The target is an RNA polymerase sigma-70 factor from Odoribacteraceae, possibly a single domain of it.

Target sequence: MKSSETDITFLNKLNARDHEAFKQLFREYFQDIAYYSSKILKDTDVAEDVAQDVFIRLWEKENYFENYLALKSYLYLSARNGCLNYIKHHNIVLEHAQNLVQEETDEQTWDTIVESEIISLLSDYIRHLPGECAKIMELVMQGYNSTEISTLTGASSSTVRSQKQRGISLLKKMVSPELYTLLVLFLQQNN

Starting binder sequence: MSKPLNEMTADELKQFIEDVARENGMSLFSAIYFVIELAAHDGVDPDIVIEAVQSAVEEERRRQ

The two are predicted to dock like this:
Amino acid sequence: MKSSETDITFLNKLNARDHEAFKQLFREYFQDIAYYSSKILKDTDVAEDVAQDVFIRLWEKENYFENYLALKSYLYLSARNGCLNYIKHHNIVLEHAQNLVQEETDEQTWDTIVESEIISLLSDYIRHLPGECAKIMELVMQGYNSTEISTLTGASSSTVRSQKQRGISLLKKMVSPELYTLLVLFLQQNN
Amino acid sequence: MSKPLNEMTADELKQFIEDVARENGMSLFSAIYFVIELAAHDGVDPDIVIEAVQSAVEEERRRQ
């Protein structure tokens, strides 16, 4: 699909600030970058604005890319940074985030964005789990421990633990390996 | 010589994750998520991604 990646001179032209190379890059990547941004922002119009700003900044800064991975990484990381700045600037409450804390570092804010996205990706799958398993897994994703879930639901702690293990096992069968890896990482991060 | 993401070994991908974290002020957690997203777009073998992630997480725990 990316014809620029098969052209051995394309990166050299882009590094030399050739206008046609830049136009080709925009044509090939803009929709991908806008889509990526829309997954974070949940707002297609703002996501398109973020994507446009990525390419404006690329053109305004004199970047040098040694390889296509460096170029792709720059585009997606710039979009991610643009999304972060938008979220922070507009005090947007992230879906499933418990707090938007103004004193957090940029690193902590990135982690909050990632956690919100992981919860969002998993939420539909969790709602389709068997009844009590779904309720318990929803509370797990909110960060409650087994004792807290026991108090909230009235189920015994042993029932909470068994339903949590059942939910994780069922999710492993339902989701892609990549999404399951993110679930495991999320659970490790919150323990 | 830099490789396309889908041609990297798990060790190379682990190093890329760590480089992303360091160069962008990201936690290892956020860098892993970012690289998983990028790898999905590039069609990287999921088994390679999982191996790289597990290795990066294990190394981080040994440092503590």

All structures and outcomes here are computed predictions, and none has been checked by experiment.

## Pro46 to Gln

Pro46, in the binder's third helix, rests against the target's Pro177. The predicted verdict for the Gln mutant is an equivalent binder, so the starting design stays.

Gln46 keeps the contact with Pro177. Elsewhere, the binder's Phe34 and His41 pick up the target's Ser73 and Tyr76, respectively. However, binder Tyr33 loses its packing against target Glu117, and binder Glu37 comes close to the like-charged target Glu178. These gains and losses may cancel out.

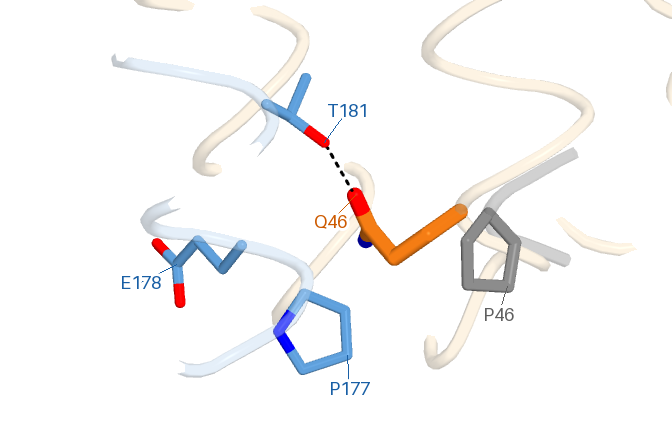
Pro46 to Gln beside the target's Pro177, Glu178 and Thr181, with the old side chain in gray, the new one in orange and target residues in blue. Dashes in these pictures mark polar contacts in a single prediction; the text goes by what most predictions agree on, which may be fewer bonds.

## Phe34 to Lys

Phe34, in the binder's second helix, packs against the target's Tyr76 and Leu77. The Lys mutant is expected to bind far less avidly than the starting design and is dropped.

No reliable bound structure emerges. Lysine probably cannot replace a flat, nonpolar ring on this hydrophobic patch, and it would bring a positive charge near the target's Arg80.

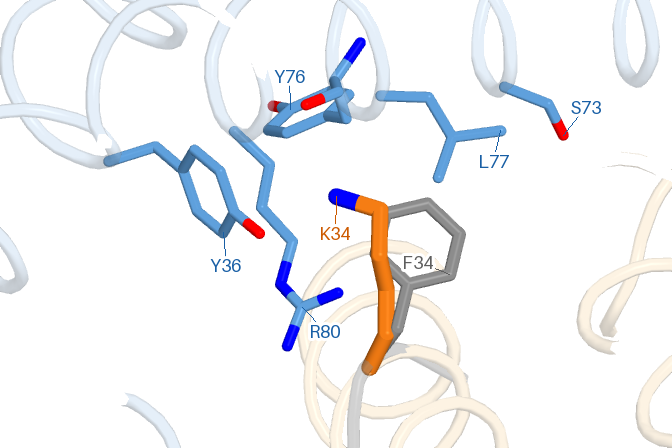
Phe34 to Lys, laid onto the earlier design's pose, with the target's Tyr76, Leu77 and Arg80.

## Phe29 to Ala

Phe29, in the binder's second helix, lies among the target's Asp111, Val114, Glu115, Ile118, Leu185 and Gln189. Weaker binding is computed for the Ala mutant, which is set aside.

Its position on the target is uncertain. A methyl group fills little of the space the ring occupies, so the likely cost is lost hydrophobic packing against Val114, Ile118 and Leu185.

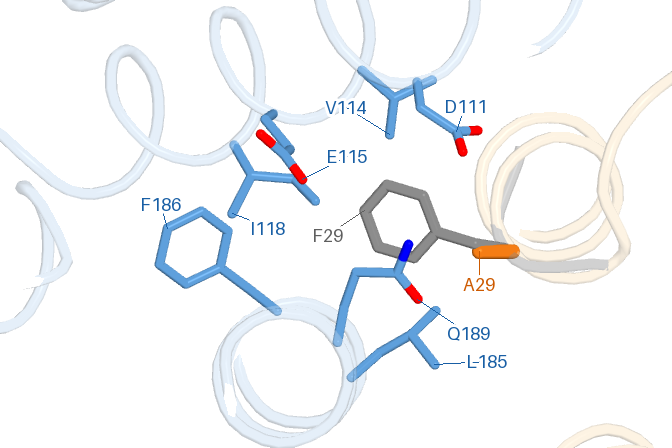
Phe29 to Ala, laid onto the earlier design's pose, among target residues including Val114, Ile118 and Leu185.

## Pro46 to Lys

This mutant changes the binder's Pro46, which touches the target's Pro177, to Lys. The prediction is an impaired binder, and the starting design remains the best so far.

The complex cannot be modelled with confidence. Since glutamine is tolerated here, losing proline is unlikely to be the cause. Lysine's extra length or its charge may fit poorly beside Pro177, although the target's acidic Glu178 is also near and no contacts settle the question.

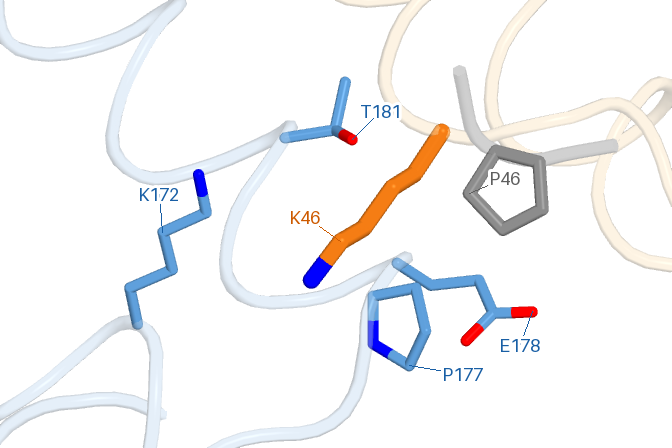
Pro46 to Lys with the target's Lys172, Pro177, Glu178 and Thr181.

## Ser27 to Tyr

Ser27 sits in the loop before the binder's second helix. It hydrogen-bonds to the target's Asp111 and meets Glu107 through both packing and a backbone hydrogen bond. The Tyr mutant should, by prediction, bind much less avidly than the starting design, and it is not kept.

No dependable binding mode is found. Tyrosine also has a hydroxyl, but at the far end of a large ring, where it probably cannot reproduce serine's close approach to Asp111.

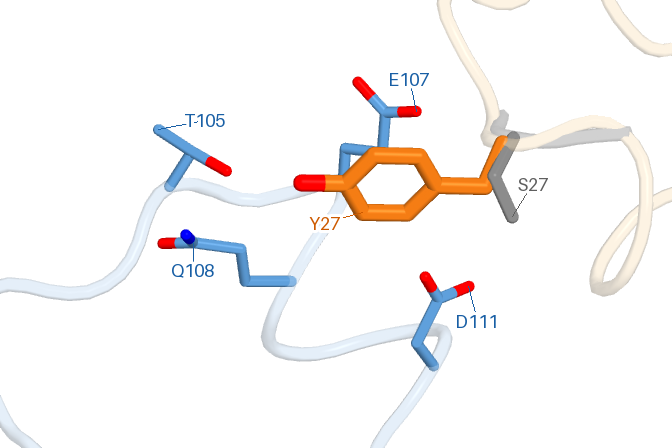
Ser27 to Tyr, laid onto the earlier design's pose, near the target's Glu107, Gln108 and Asp111.

## Lys3 to Gly

Lys3, in the loop at the binder's N-terminus, only grazes the target's Leu69. Computed binding is essentially unaltered with Gly, so Lys3 is retained.

Gly3 makes no lasting contact with the target. The binder's Pro4 now packs against target Leu69, and binder His41 hydrogen-bonds to target Lys72. The lysine side chain apparently contributes little.

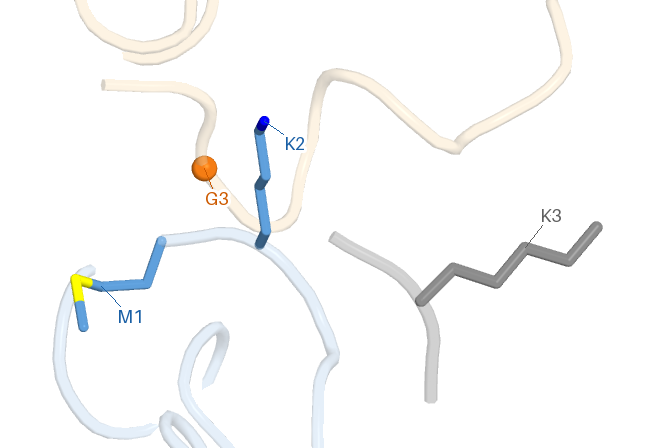
Lys3 to Gly, with the old binder laid onto the new pose and the target's Met1 and Lys2 drawn.

## Met26 to Gln

Met26, in the loop between the binder's first and second helices, packs against the target's Arg80. The Gln mutant is predicted to be a severely impaired binder and goes no further.

The model finds no convincing placement for it. Glutamine is close to methionine in size, which points to polarity as the problem. An amide is probably a poor partner for the nonpolar stem of Arg80 and the target's nearby Leu77 and Trp110.

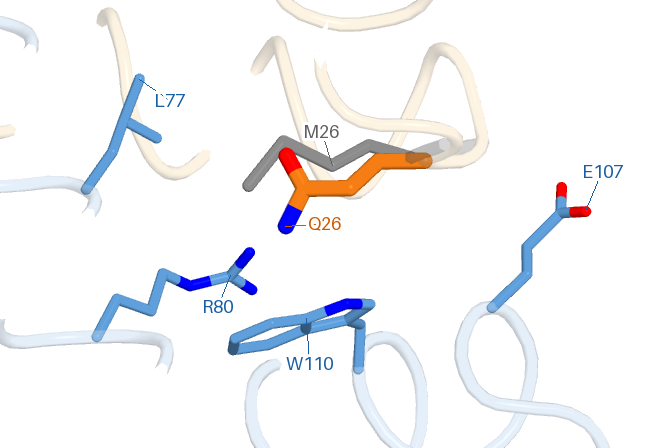
Met26 to Gln, laid onto the earlier design's pose, with the target's Leu77, Arg80, Glu107 and Trp110.

## Ser30 to Trp

Ser30, in the binder's second helix, lies against the target's Trp110 and hydrogen-bonds to Asp111. The Trp mutant is expected to bind far less avidly than the starting design, which stays in place.

The modelled complex is unreliable. The likeliest reason is crowding: where a small serine already touches the target, an indole ring could hold the whole helix away from the surface.

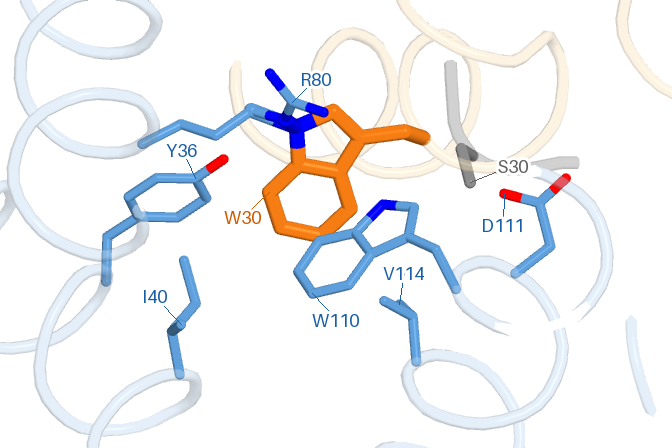
Ser30 to Trp among target residues including Arg80, Trp110, Asp111 and Val114.

## Pro46 to Ala

Here the binder's Pro46, packed against the target's Pro177, becomes Ala. Much tighter binding is computed, and this mutant becomes the best design so far.

Ala46 still touches Pro177, and the binder's Ile50 now joins it. Binder Phe29 gains the target's Phe186 and gives up Asp111, trading an acidic neighbor for an aromatic one. Alanine favors helices, and its small size may let this helix settle against the target. Glutamine and lysine also remove the proline without any predicted benefit, so a compact, nonpolar side chain seems to be what matters.

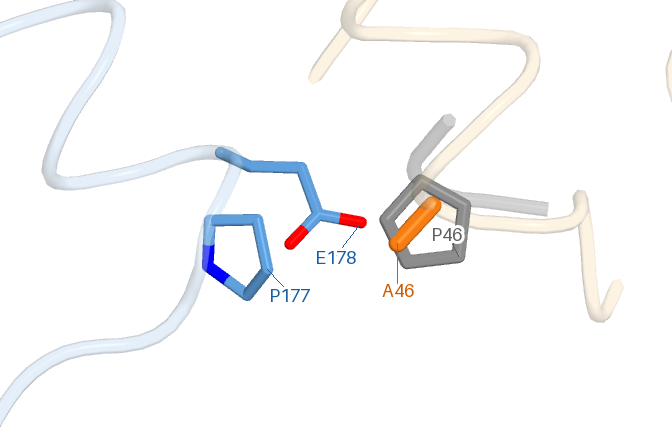
Pro46 to Ala next to the target's Pro177 and Glu178.

## Ser30 to Ala

In the design carrying Ala46, the binder's Ser30, which touches the target's Trp110 and hydrogen-bonds to Asp111, becomes Ala. The predicted verdict is an improved binder, and Ala30 is carried forward with Ala46.

Ala30 gives up the hydrogen bond but packs against both Trp110 and Val114. The binder also shifts: its Phe34 gains the target's Leu69, Lys72 and Trp110, while its Leu5 and Phe16 leave Leu69 and its Asn24 leaves Leu77. Taken with the tryptophan mutant, this suggests a tight, mostly nonpolar site where small size matters more than a hydroxyl.

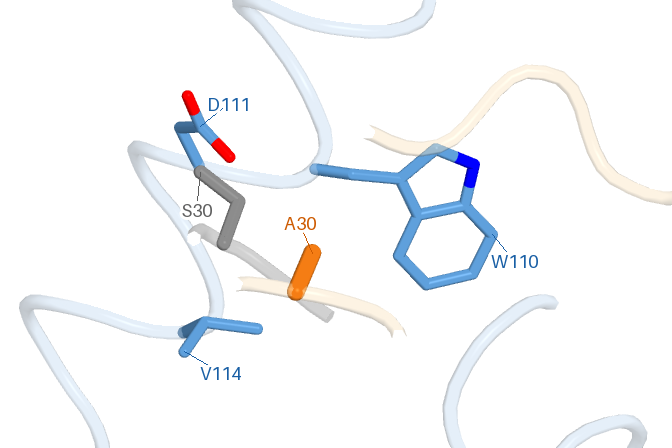
Ser30 to Ala with the target's Trp110, Asp111 and Val114.

## Tyr33 to Lys

Tyr33, in the binder's second helix, packs against the target's Val114, Glu117, Ile118 and Leu182, and also hydrogen-bonds to Glu117. The Lys mutant is predicted to bind much less avidly than the best design so far and is discarded.

No trustworthy complex is obtained. Lysine could in principle pair with Glu117, but its thin, charged side chain probably cannot cover the surrounding hydrophobic residues as the ring does.

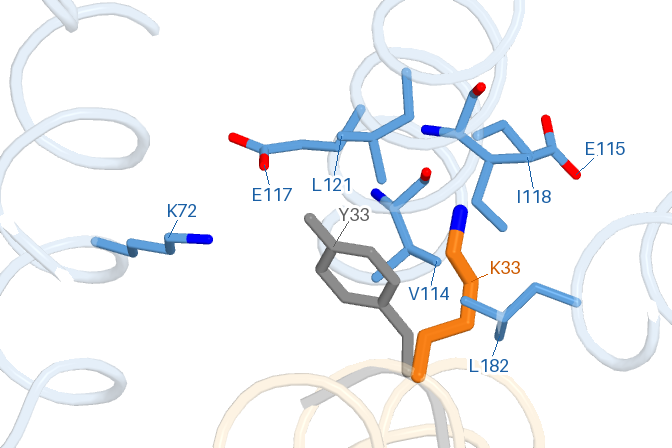
Tyr33 to Lys, laid onto the earlier design's pose, among target residues including Val114, Glu117, Ile118 and Leu182.

## Arg61 to Glu

Arg61, near the end of the binder's third helix, has no consistent contact with the target. Tighter binding is computed for the Glu mutant, so Glu61 joins Ala30 and Ala46 in the best design so far.

Glu61 also stays clear of the target, yet the binder shifts. Its Leu5 and Phe16 return to the target's Leu69 and its Asn24 to Leu77, while its Phe34 releases Leu69, Lys72 and Trp110. The charge reversal may act through the binder's own structure or overall charge, but the contacts do not explain how.

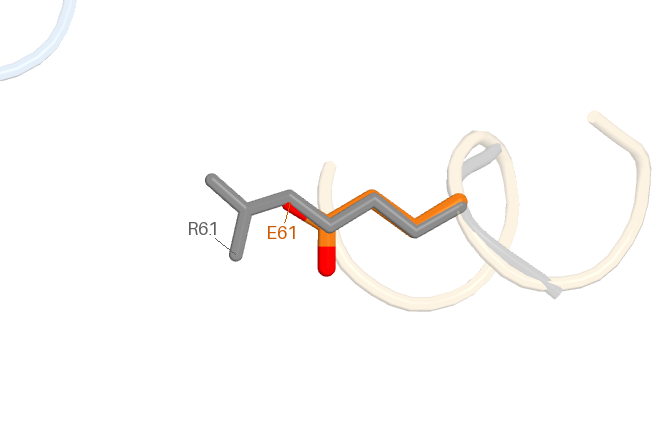
Arg61 to Glu, with the old binder laid onto the new pose and no target residue near enough to draw.

## Ser27 to Lys

The binder's Ser27, still packed against the target's Glu107 and hydrogen-bonded to Asp111, becomes Lys. The prediction is a badly impaired binder, and the serine stays.

The mutant has no well-defined position on the target. A positive charge looks attractive beside these acidic residues, but lysine, like tyrosine, is much larger than serine. Both results suggest that the loop needs a short side chain able to hydrogen-bond at close range.

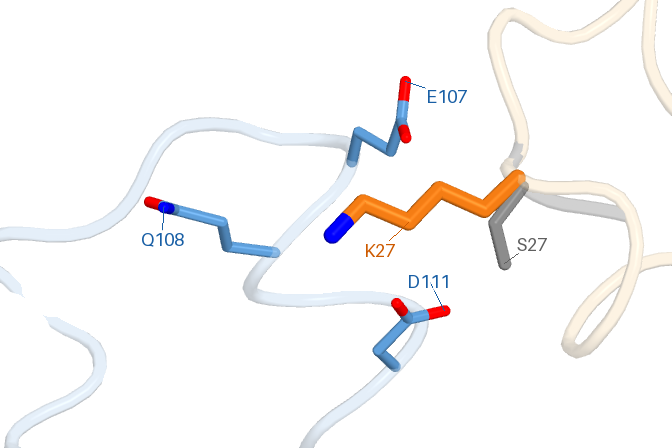
Ser27 to Lys, laid onto the earlier design's pose, beside the target's Glu107, Gln108 and Asp111.

## Asn24 to Trp

Asn24, at the end of the binder's first helix, packs against the target's Leu77. The Trp mutant is expected to bind less avidly than the best design so far and is not adopted.

Trp24 instead packs against the target's Leu69 and Ala70 and makes a backbone hydrogen bond to Trp110. As the binder moves, its Leu5 and Phe16 lose Leu69, and its Phe34 exchanges the target's Tyr76 for Leu69 and Lys72. Binder Ala30 gains target Val114. The large ring seems to make its contacts at the expense of better ones.

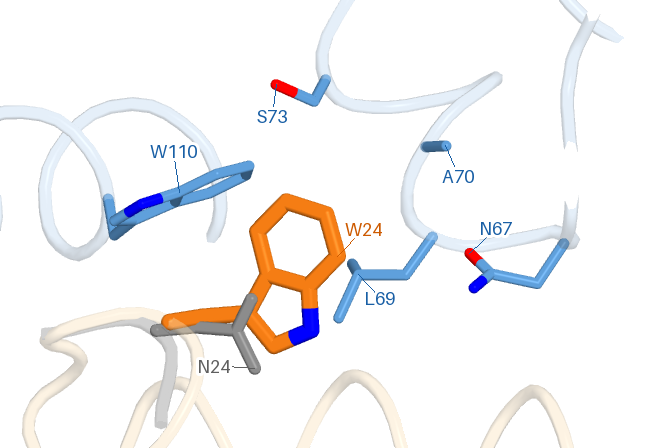
Asn24 to Trp, with the old binder laid onto the new pose, near the target's Leu69, Ala70 and Trp110.

## Phe16 to Gln

Phe16, in the binder's first helix, packs against the target's Leu69. Computed binding is weaker with Gln, so Phe16 is kept.

Gln16 has no stable contact with the target, and the binder repositions. Its Leu5, Asn24 and Ser27 lose their packing on the target's Leu69, Leu77 and Glu107, respectively. Binder Phe34 moves onto Leu69, and new backbone hydrogen bonds link binder Asn24 to target Trp110 and binder Gly25 to target Glu107. These apparently do not make up for the ring, which may also support the binder's own fold.

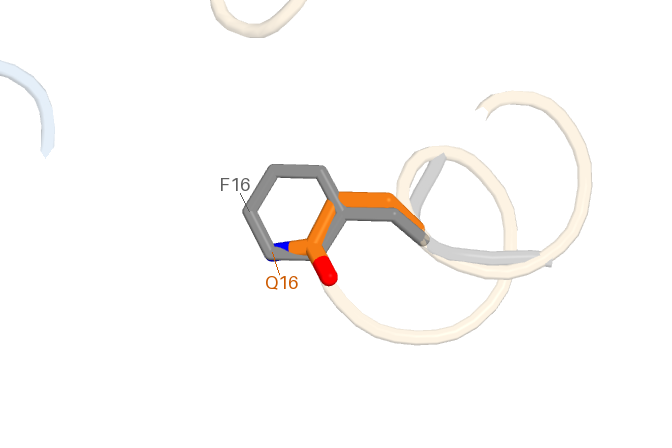
Phe16 to Gln, with the old binder laid onto the new pose and no target residue within drawing range.

## The final design

The best design overall carries Ser30 to Ala, Pro46 to Ala and Arg61 to Glu. It is predicted to bind far better than the starting design, with a confidently modelled interface.

Final binder sequence: MSKPLNEMTADELKQFIEDVARENGMSLFAAIYFVIELAAHDGVDADIVIEAVQSAVEEEERRQ

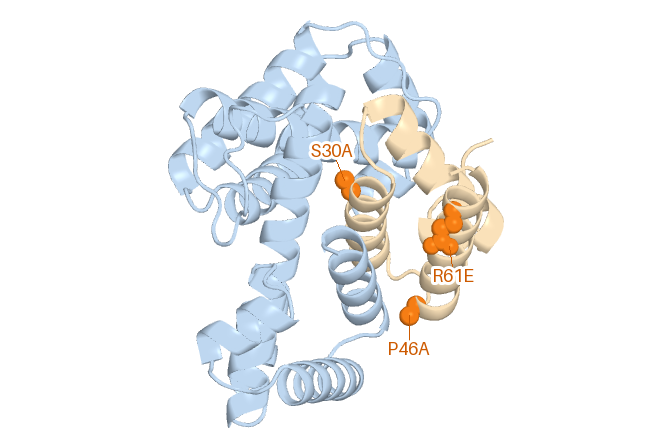
The whole final complex, with the target in pale blue, the binder in pale orange and the side chains that differ from the start as orange spheres.

## What this target wants

The predictions favor aromatic side chains on the binder's second helix. Phe29 packs against the target's Val114, Ile118, Leu185 and Phe186; Tyr33 covers Val114, Ile118 and Leu182 while hydrogen-bonding to Glu117; and Phe34 lies on Tyr76, Leu77 and Arg80. Nonpolar residues are also preferred on the flank, where binder Phe16 meets target Leu69 and binder Met26 now meets target Trp110.

Where the binder comes close, small residues are favored: Ser27 for its hydrogen bond to the target's Asp111, Ala30 against Trp110, and Ala46 near Pro177. Glu61 is preferred to Arg, for reasons the interface does not reveal. The binder's Glu37 and Asp42 form modelled salt bridges with the target's Arg80 and Lys72, though no mutant tests their value.

The predictions argue against bulky side chains at binder positions 24, 27 and 30, against shrinking Phe29, and against glutamine in place of Phe16 or Met26. Lysine is disfavored at positions 27, 33, 34 and 46, even where an acidic target residue lies nearby.